Exploring substitutions in a minibinder for a nucleotide hydrolase

The target is oxidized purine nucleoside triphosphate hydrolase from the Parcubacteria group.

Target sequence: MTIATLGIITREYGHNREQVLLGLKRGNPKIGKGKLNGPGGKKKEIDRTILDCLWREVDEEVGIQLDLSMVRKCAVVTFWADGVPFQEVHVYRATRWEGEPHETESMTPYWYDSAELPLERMHTSDRMWFPQLVKGEKFCTNVYYREPGEGFIGIGPLFPFTDHD

Starting binder sequence: MLLLLKFSAKDFTSFQNDEEAQKFAEKMADELKGMTPEEQEEAIQESHNTLLPQMQKEGASEEDIERLFKFFSELARLLMAQNQ

In silico complex, binder last:
């Protein structure tokens, strides 16, 4: 099973408005060419923690250095095929960084209004949970495919993060 | 294990309409309300992840699979409402 990260990078825009950073993946994309996504990717052996993976992927893809002290975990999305989990995506909201987002070899980022997400340009499964994340909800959920990454079937319930009793 | 014994693929393929599925969800919510929210979530996840591949292997229709998803969505909603 693959562990991956996703950054929900947001900034203030005008009065009571928010933007989220999305972009087109570049380079050698196997899936989702032409689909918008947040920066992120698979954890590698060089990443000591999941947060190190987030920091590295955001740096590589959009050229900014996240302030990890201001990062908040907001979701875990587990992907299943044939009763077997094949990917677990750890999703983090980030609001503070050094540098300016820019195009890299991996991604062409743009700012989008959080109230007017370009859902039709995103993966079908992401449309089912991405809006809740942008609204600030925190949850775990499961996404089901016929084959790993192919043949979207559906999404399970969104369970809010539970505190230890 | 104990929680999986309460659900089977045949419970979903035998429903003739959404009203039967809804009544089954209400019954299961009553049976699970004695568990902690964490135990309820684990039960739903384990059951969903076991039943879906069983239904696919048995040739369940897209309508039956959609009913499974609606059932677990409604069950989760009922349990969250009970836990307020």
């Amino acid at each position: 099973m693959t562990i991956a990260t996703l950054g929900i990078i947001t900034r203030e825009y005008g009065h009571n408005r928010e933007q989220v950073l999305l972009g087109l993946k570049r380079g050698n994309p196997k899936i989702g060419k032409g689909k918008l996504n947040g920066p992120g990717g698979k954890k590698k052996e060089i990443d000591r923690t999941i947060l190190d993976c987030l920091w590295r992927e955001v740096d590589e893809e959009v050229g900014i250095q996240l302030d990890l002290s201001m990062v908040r975990k907001c979701a875990v999305v587990t992907f299943w095929a044939d009763g077997v989990p094949f990917q677990e995506v750890h999703v983090y909201r980030a609001t503070r960084w050094e540098g300016e987002p820019h195009e890299t070899e991996s991604m062409t980022p743009y700012w989008y209004d959080s109230a007017e997400l370009p859902l039709e340009r995103m993966h079908t499964s992401d449309r089912m949970w991405f809006p809740q994340l942008v609204k600030g909800e925190k949850f775990c959920t499961n996404v089901y495919y016929r084959e790993p990454g192919e043949g979207f079937i559906g999404i399970g319930p969104l369970f809010p993060f539970t505190d230890h009793d | 294990m104990l929680l999986l014994l309460k659900f089977s693929a045949k419970d979903f393929t035998s429903f003739q309409n959404d009203e039967e599925a809804q009544k089954f969800a209400e019954k299961m919510a009553d049976e699970l309300k004695g568990m902690t929210p964490e135990e309820q979530e684990e039960a739903i996840q384990e059951s969903h992840n076991t039943l879906l591949p069983q239904m696919q292997k048995e040739g369940a229709s897209e309508e039956d699979i959609e009913r499974l998803f609606k059932f677990f969505s409604e069950l989760a909603r009922l349990l969250m409402a009970q836990n307020q």

All structures and binding outcomes here are computational estimates, and none has been measured.

What happens when the starting binder takes E38P and E41D, both in helix 4?

Prediction: Affinity is much lower. Binder E38 originally grazes target T162 and D165, and E41 rests against target F159, but the variant has no reliable placement. Proline may disturb the helix, or the shorter aspartate may fall short of F159.

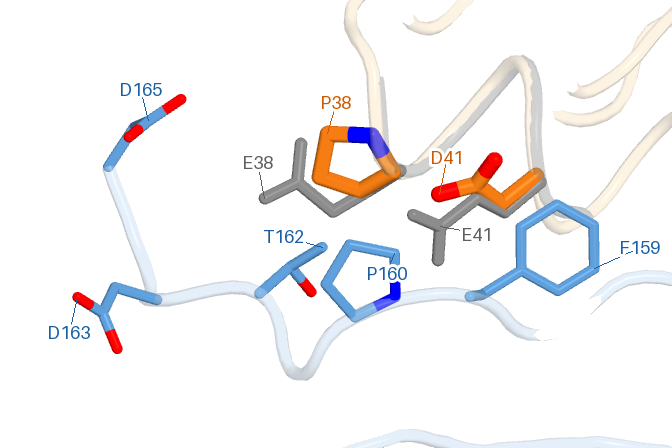
E38P and E41D near target F159, T162 and D165, with the variant overlaid on the earlier pose, old side chains in gray, new ones in orange and target residues in blue. Throughout, dashed lines are the polar contacts of just the one model drawn; the discussion ignores those that don't recur across predictions.

How does the starting binder fare with E41Y, plus A76E and M80H in helix 5?

Prediction: By the model, it is far less likely to bind, and its position becomes uncertain. The original A76 touches target P157, while M80 lies against target F159 and P160. A charge may suit this nonpolar patch poorly, though no substitution is isolated here.

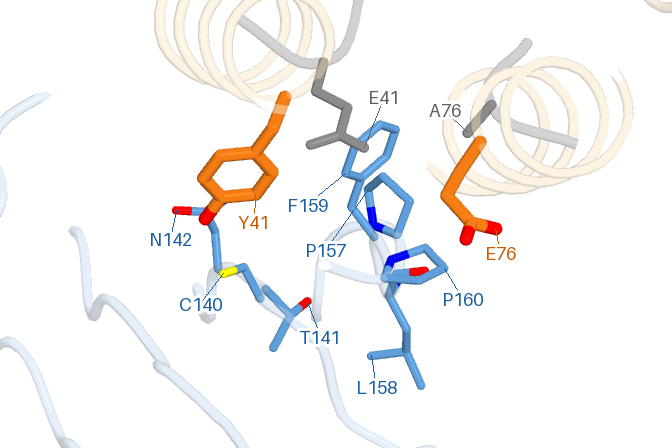
A76E and E41Y beside target P157, F159 and P160.

What does E41Y do alone?

Prediction: Affinity falls sharply, again without a dependable pose. Tyrosine seems a natural partner for the ring of target F159, so the original contact does not explain the drop.

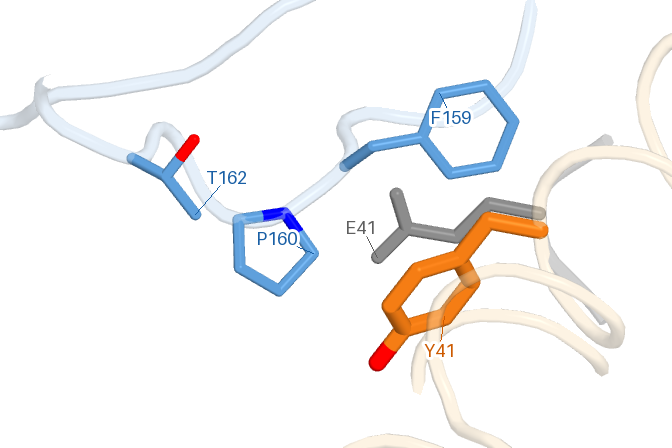
E41Y near target F159, P160 and T162.

What if E41Y comes with Q45F in helix 4 and F69L in helix 5?

Prediction: The model finds binding far less likely and cannot settle on a placement. Binder Q45 originally meets target F159, and F69 spans target Y144, I153, G154 and I155. Leucine might cover that surface less well, but E41Y alone already gives a similar result.

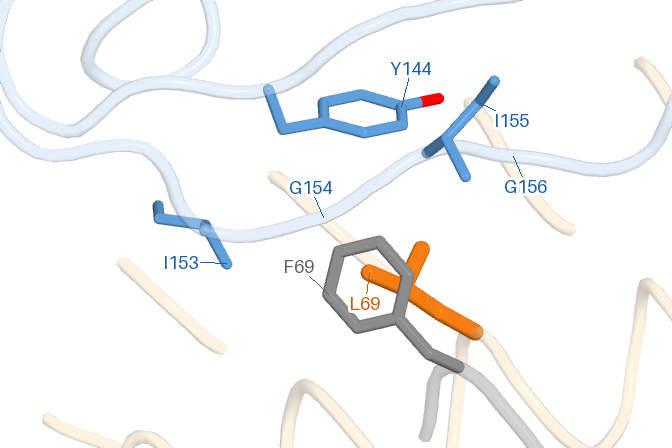
F69L facing target Y144, I153, G154 and I155.

And if E41Y is joined by I44V and P53F, also in helix 4?

Prediction: Affinity is higher, and this design becomes the current lead. Binder Y41 reaches target P160 as well as F159, V44 keeps the F159 contact, and F53 lies against target D82 and G83 as proline did. Binder A76 picks up F159 while M80 loses it. Since E41Y fares poorly alone, one or both companions evidently matter, perhaps because removing proline steadies the helix.

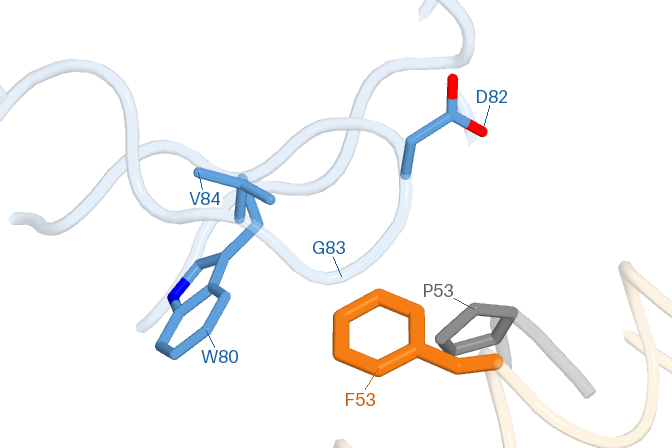
P53F beside target W80, D82 and G83.

How does the current lead respond to Q45N in helix 4, with E62I and F72E in helix 5?

Prediction: Affinity drops steeply, and no trustworthy pose emerges. In the lead, these binder positions only brush the target: Q45 at N142, E62 at R146 and F72 at P157. Such light contacts leave the size of the loss unexplained.

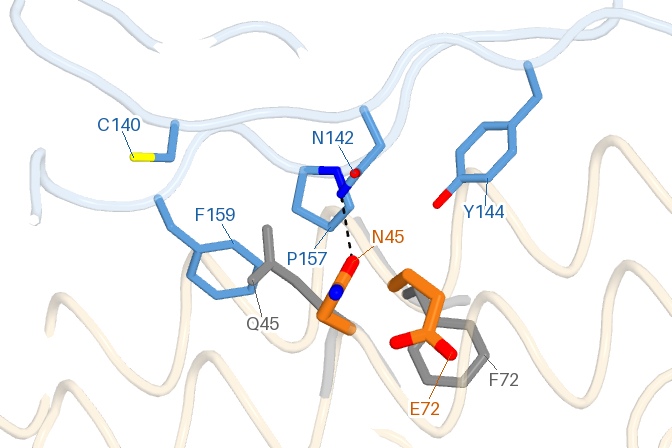
Q45N and F72E near target N142, Y144 and P157.

What comes of F72W by itself?

Prediction: This variant is much less likely to bind, by the model. Tryptophan presses against target P157, which phenylalanine only grazes, so closer contact does not account for the result. The larger ring may fit poorly within the binder.

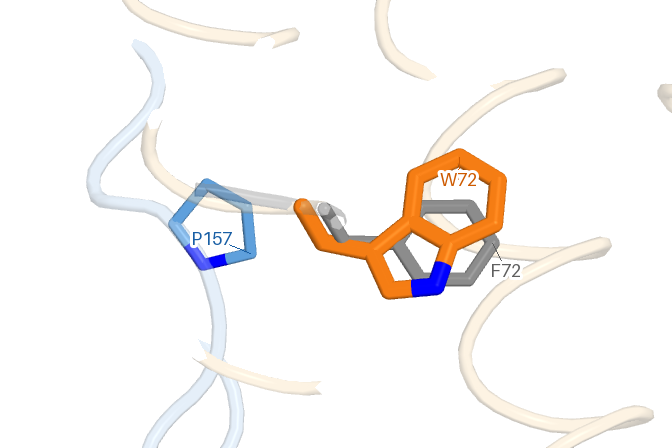
F72W next to target P157.

What about pairing Y41F with F72L?

Prediction: Affinity is far lower. Without its hydroxyl, binder residue 41 keeps target F159 but trades P160 for C140, while L72 still only skims P157. Either substitution could be responsible.

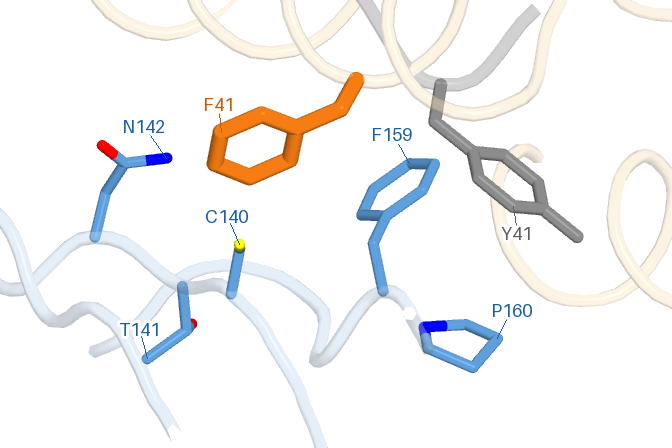
Y41F among target C140, F159 and P160.

What follows from Q45E and Q56L, both in helix 4?

Prediction: Binding is more likely by the model, making this the current lead. Binder Q45 only brushes target N142, whereas E45 hydrogen-bonds to it and rests against F159. Binder Q56 skims target R146 and I153, whereas L56 settles onto I153. Binder F53 also gains target A81 and Y144. A carboxylate suits an asparagine amide and leucine suits isoleucine, so both may contribute.

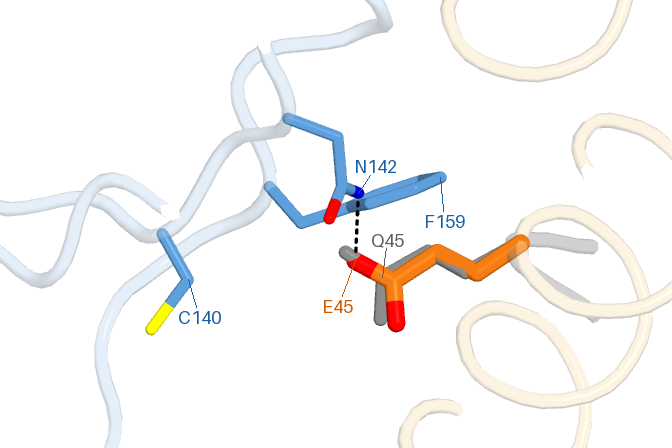
Q45E beside target C140, N142 and F159.

How does F72P affect this lead?

Prediction: Affinity declines greatly. Proline sits more closely against target P157, but binder F53 loses target A81 and D82. Proline may distort helix 5, and the losses with every replacement tried at 72 suggest that phenylalanine has a structural role.

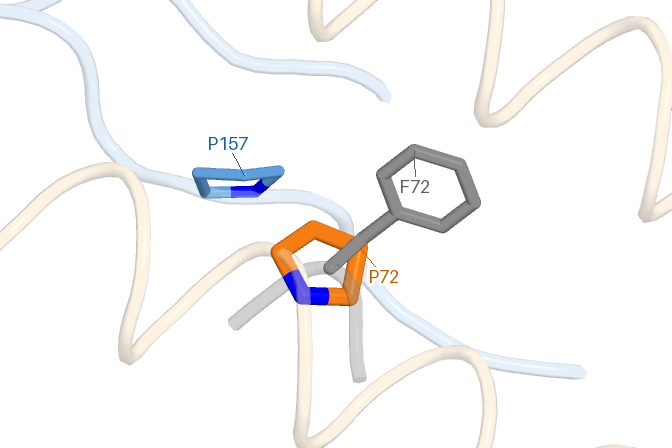
F72P next to target P157.

What happens with F53S in helix 4, together with I65V and A76D in helix 5?

Prediction: The model rates binding as far less likely and finds no reliable pose. In the lead, binder F53 covers target W80, A81, D82, G83 and Y144, I65 grazes I153, and A76 meets P157 and F159. Losing the broad ring or putting a charge against nonpolar residues could each be costly.

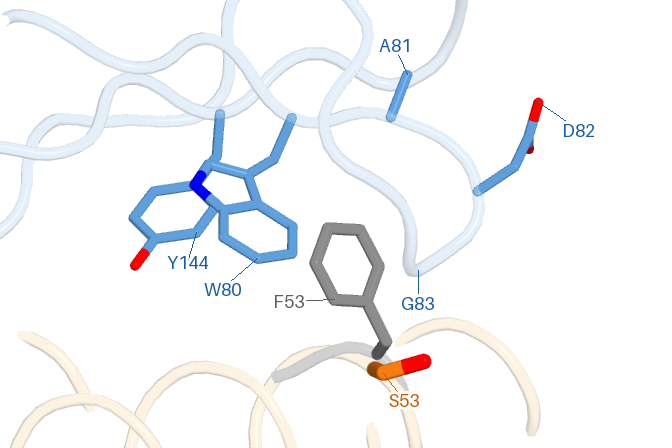
F53S near target W80, G83 and Y144, with the variant overlaid on the earlier pose.

What does M80F do in helix 5?

Prediction: Affinity is essentially unchanged, so the lead stays. Phenylalanine touches target F159 and P160, as methionine does in this lead, while binder A76 loses F159. The ring seems to offer no net advantage.

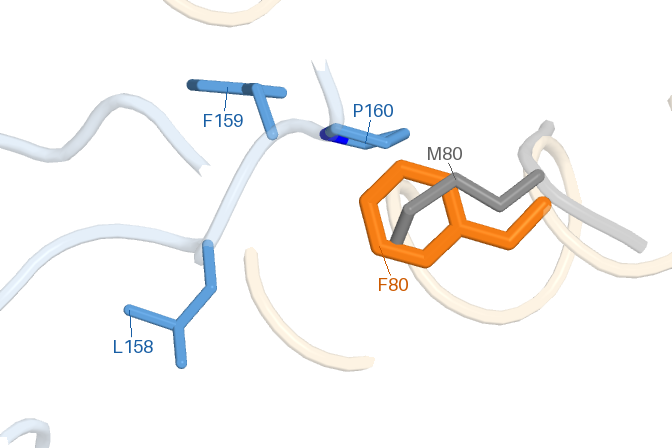
M80F beside target L158, F159 and P160.

What about A76V in the same helix?

Prediction: Affinity rises, and the variant becomes the current lead. Valine keeps alanine's contacts with target P157 and F159, probably filling the space more snugly. Binder H48 gains a hydrogen bond to target Y144 and a contact with P157, although binder N49 loses target W80, and F53 loses A81 and D82.

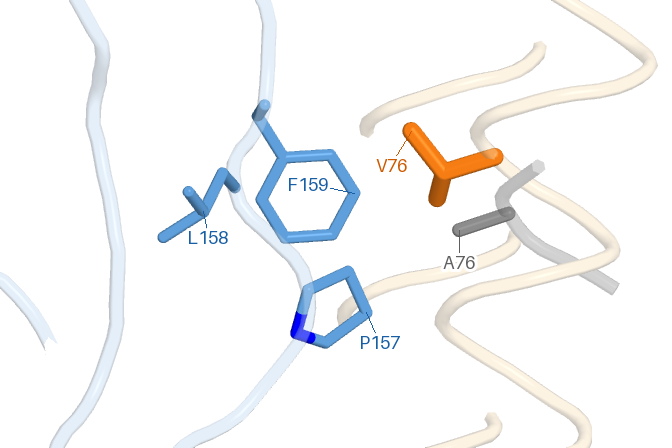
A76V facing target P157, L158 and F159.

How do R77K and M80K fare together in helix 5?

Prediction: By the model, binding is about as likely as before, and neither is kept. Binder residue 77 has no consistent target contact as arginine or lysine. K80 retains methionine's contact with target P160 and adds a hydrogen bond to the L158 backbone.

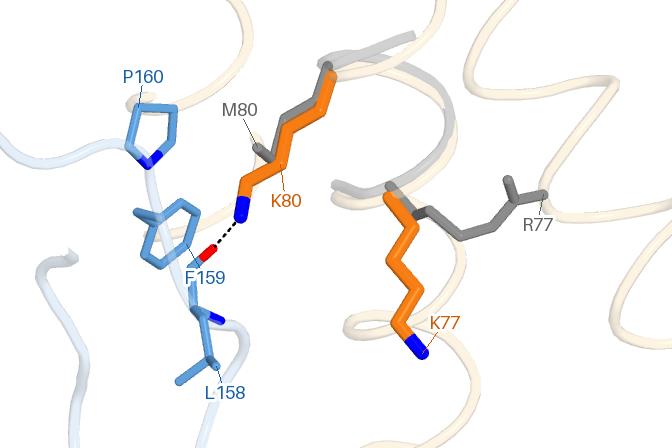
M80K and R77K near target L158, F159 and P160.

What does M80K do alone?

Prediction: Affinity stays about level, and the lead is unchanged. The same P160 contact and L158 hydrogen bond appear. The cost of drawing lysine away from water may offset the new bond.

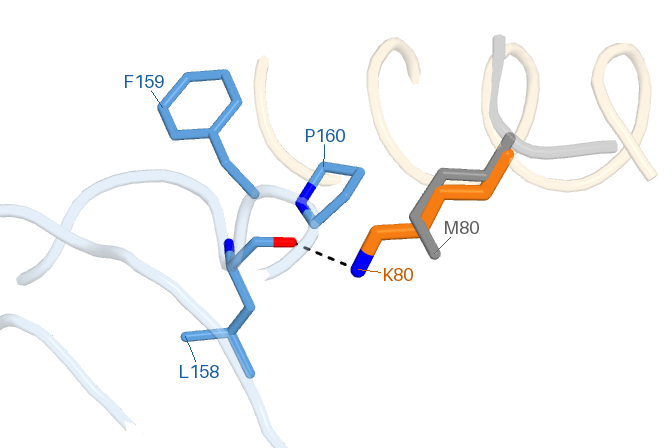
M80K beside target L158, F159 and P160.

What is the effect of I65E in helix 5?

Prediction: Affinity is much lower. Where isoleucine grazes target I153, glutamate lies against G154 and hydrogen-bonds to the I155 backbone, and the binder shifts. Binder H48 gains a bond to that backbone and contact with target G156, and L52 gains I153. However, E45 loses its bond to target N142, and H48 leaves Y144 altogether. The new contacts apparently cannot make up for those lost.

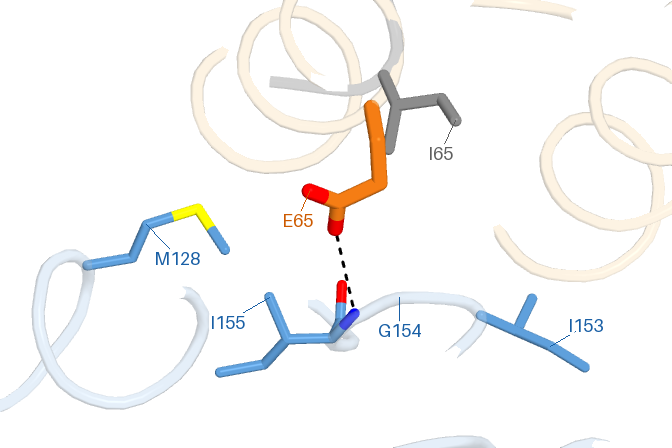
I65E near target I153, G154 and I155, with the earlier binder overlaid on the new pose.

What results from I65M with V76F?

Prediction: The model makes this pair far less likely to bind. Binder M65 skims target I153 just as isoleucine does. F76 adds target L158 and P160 to valine's P157 and F159, but binder H48 loses its hydrogen bond to Y144. The bulky ring may push the helices out of position, though the methionine could also be at fault.

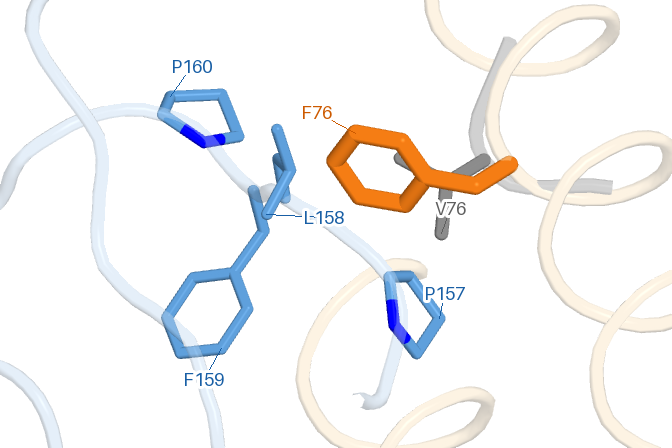
V76F against target P157, L158, F159 and P160.

The best design overall carries E41Y, I44V, Q45E, P53F, Q56L and A76V. Its predicted affinity is far higher than that of the starting binder, and its interface is modelled with confidence.

Final binder sequence: MLLLLKFSAKDFTSFQNDEEAQKFAEKMADELKGMTPEEQYEAVEESHNTLLFQMLKEGASEEDIERLFKFFSELVRLLMAQNQ

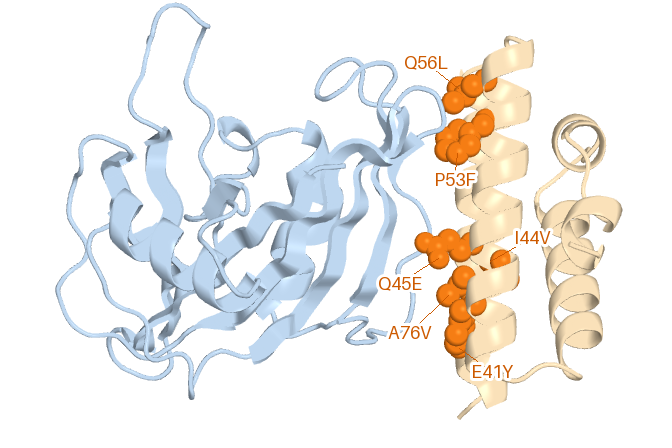
The whole final complex, with the target in pale blue, the binder in pale orange and side chains that differ from the start as orange spheres.

The predictions favor a mostly nonpolar face on binder helices 4 and 5, with a few well-placed hydrogen bonds. The target loop holding P157, F159 and P160 takes a tyrosine at binder position 41 and compact valines at 44 and 76, although the tyrosine is favored only in designs that also carry V44 and F53. Binder position 80, against target P160, accepts methionine, phenylalanine or lysine about equally.

Around target Y144, the favored arrangement has binder H48 and N49 making hydrogen bonds and L52 adding nonpolar contact, while binder E45 bonds to target N142. Binder F53 spreads its ring over target W80, G83 and Y144, L56 meets target I153, and F69 covers Y144 and I153 to I155. H48, N49 and L52 are never varied, so their roles rest on modelled contacts alone.

The predictions argue against replacing binder F72 or making I65 acidic, even though both barely reach the target. Acidic or bulky residues at 76 and a proline at 38 also look risky, though they appear only in combinations. Extra contacts alone do not raise predicted affinity, and the variants that give up the H48 bond to target Y144 fare much worse in the model.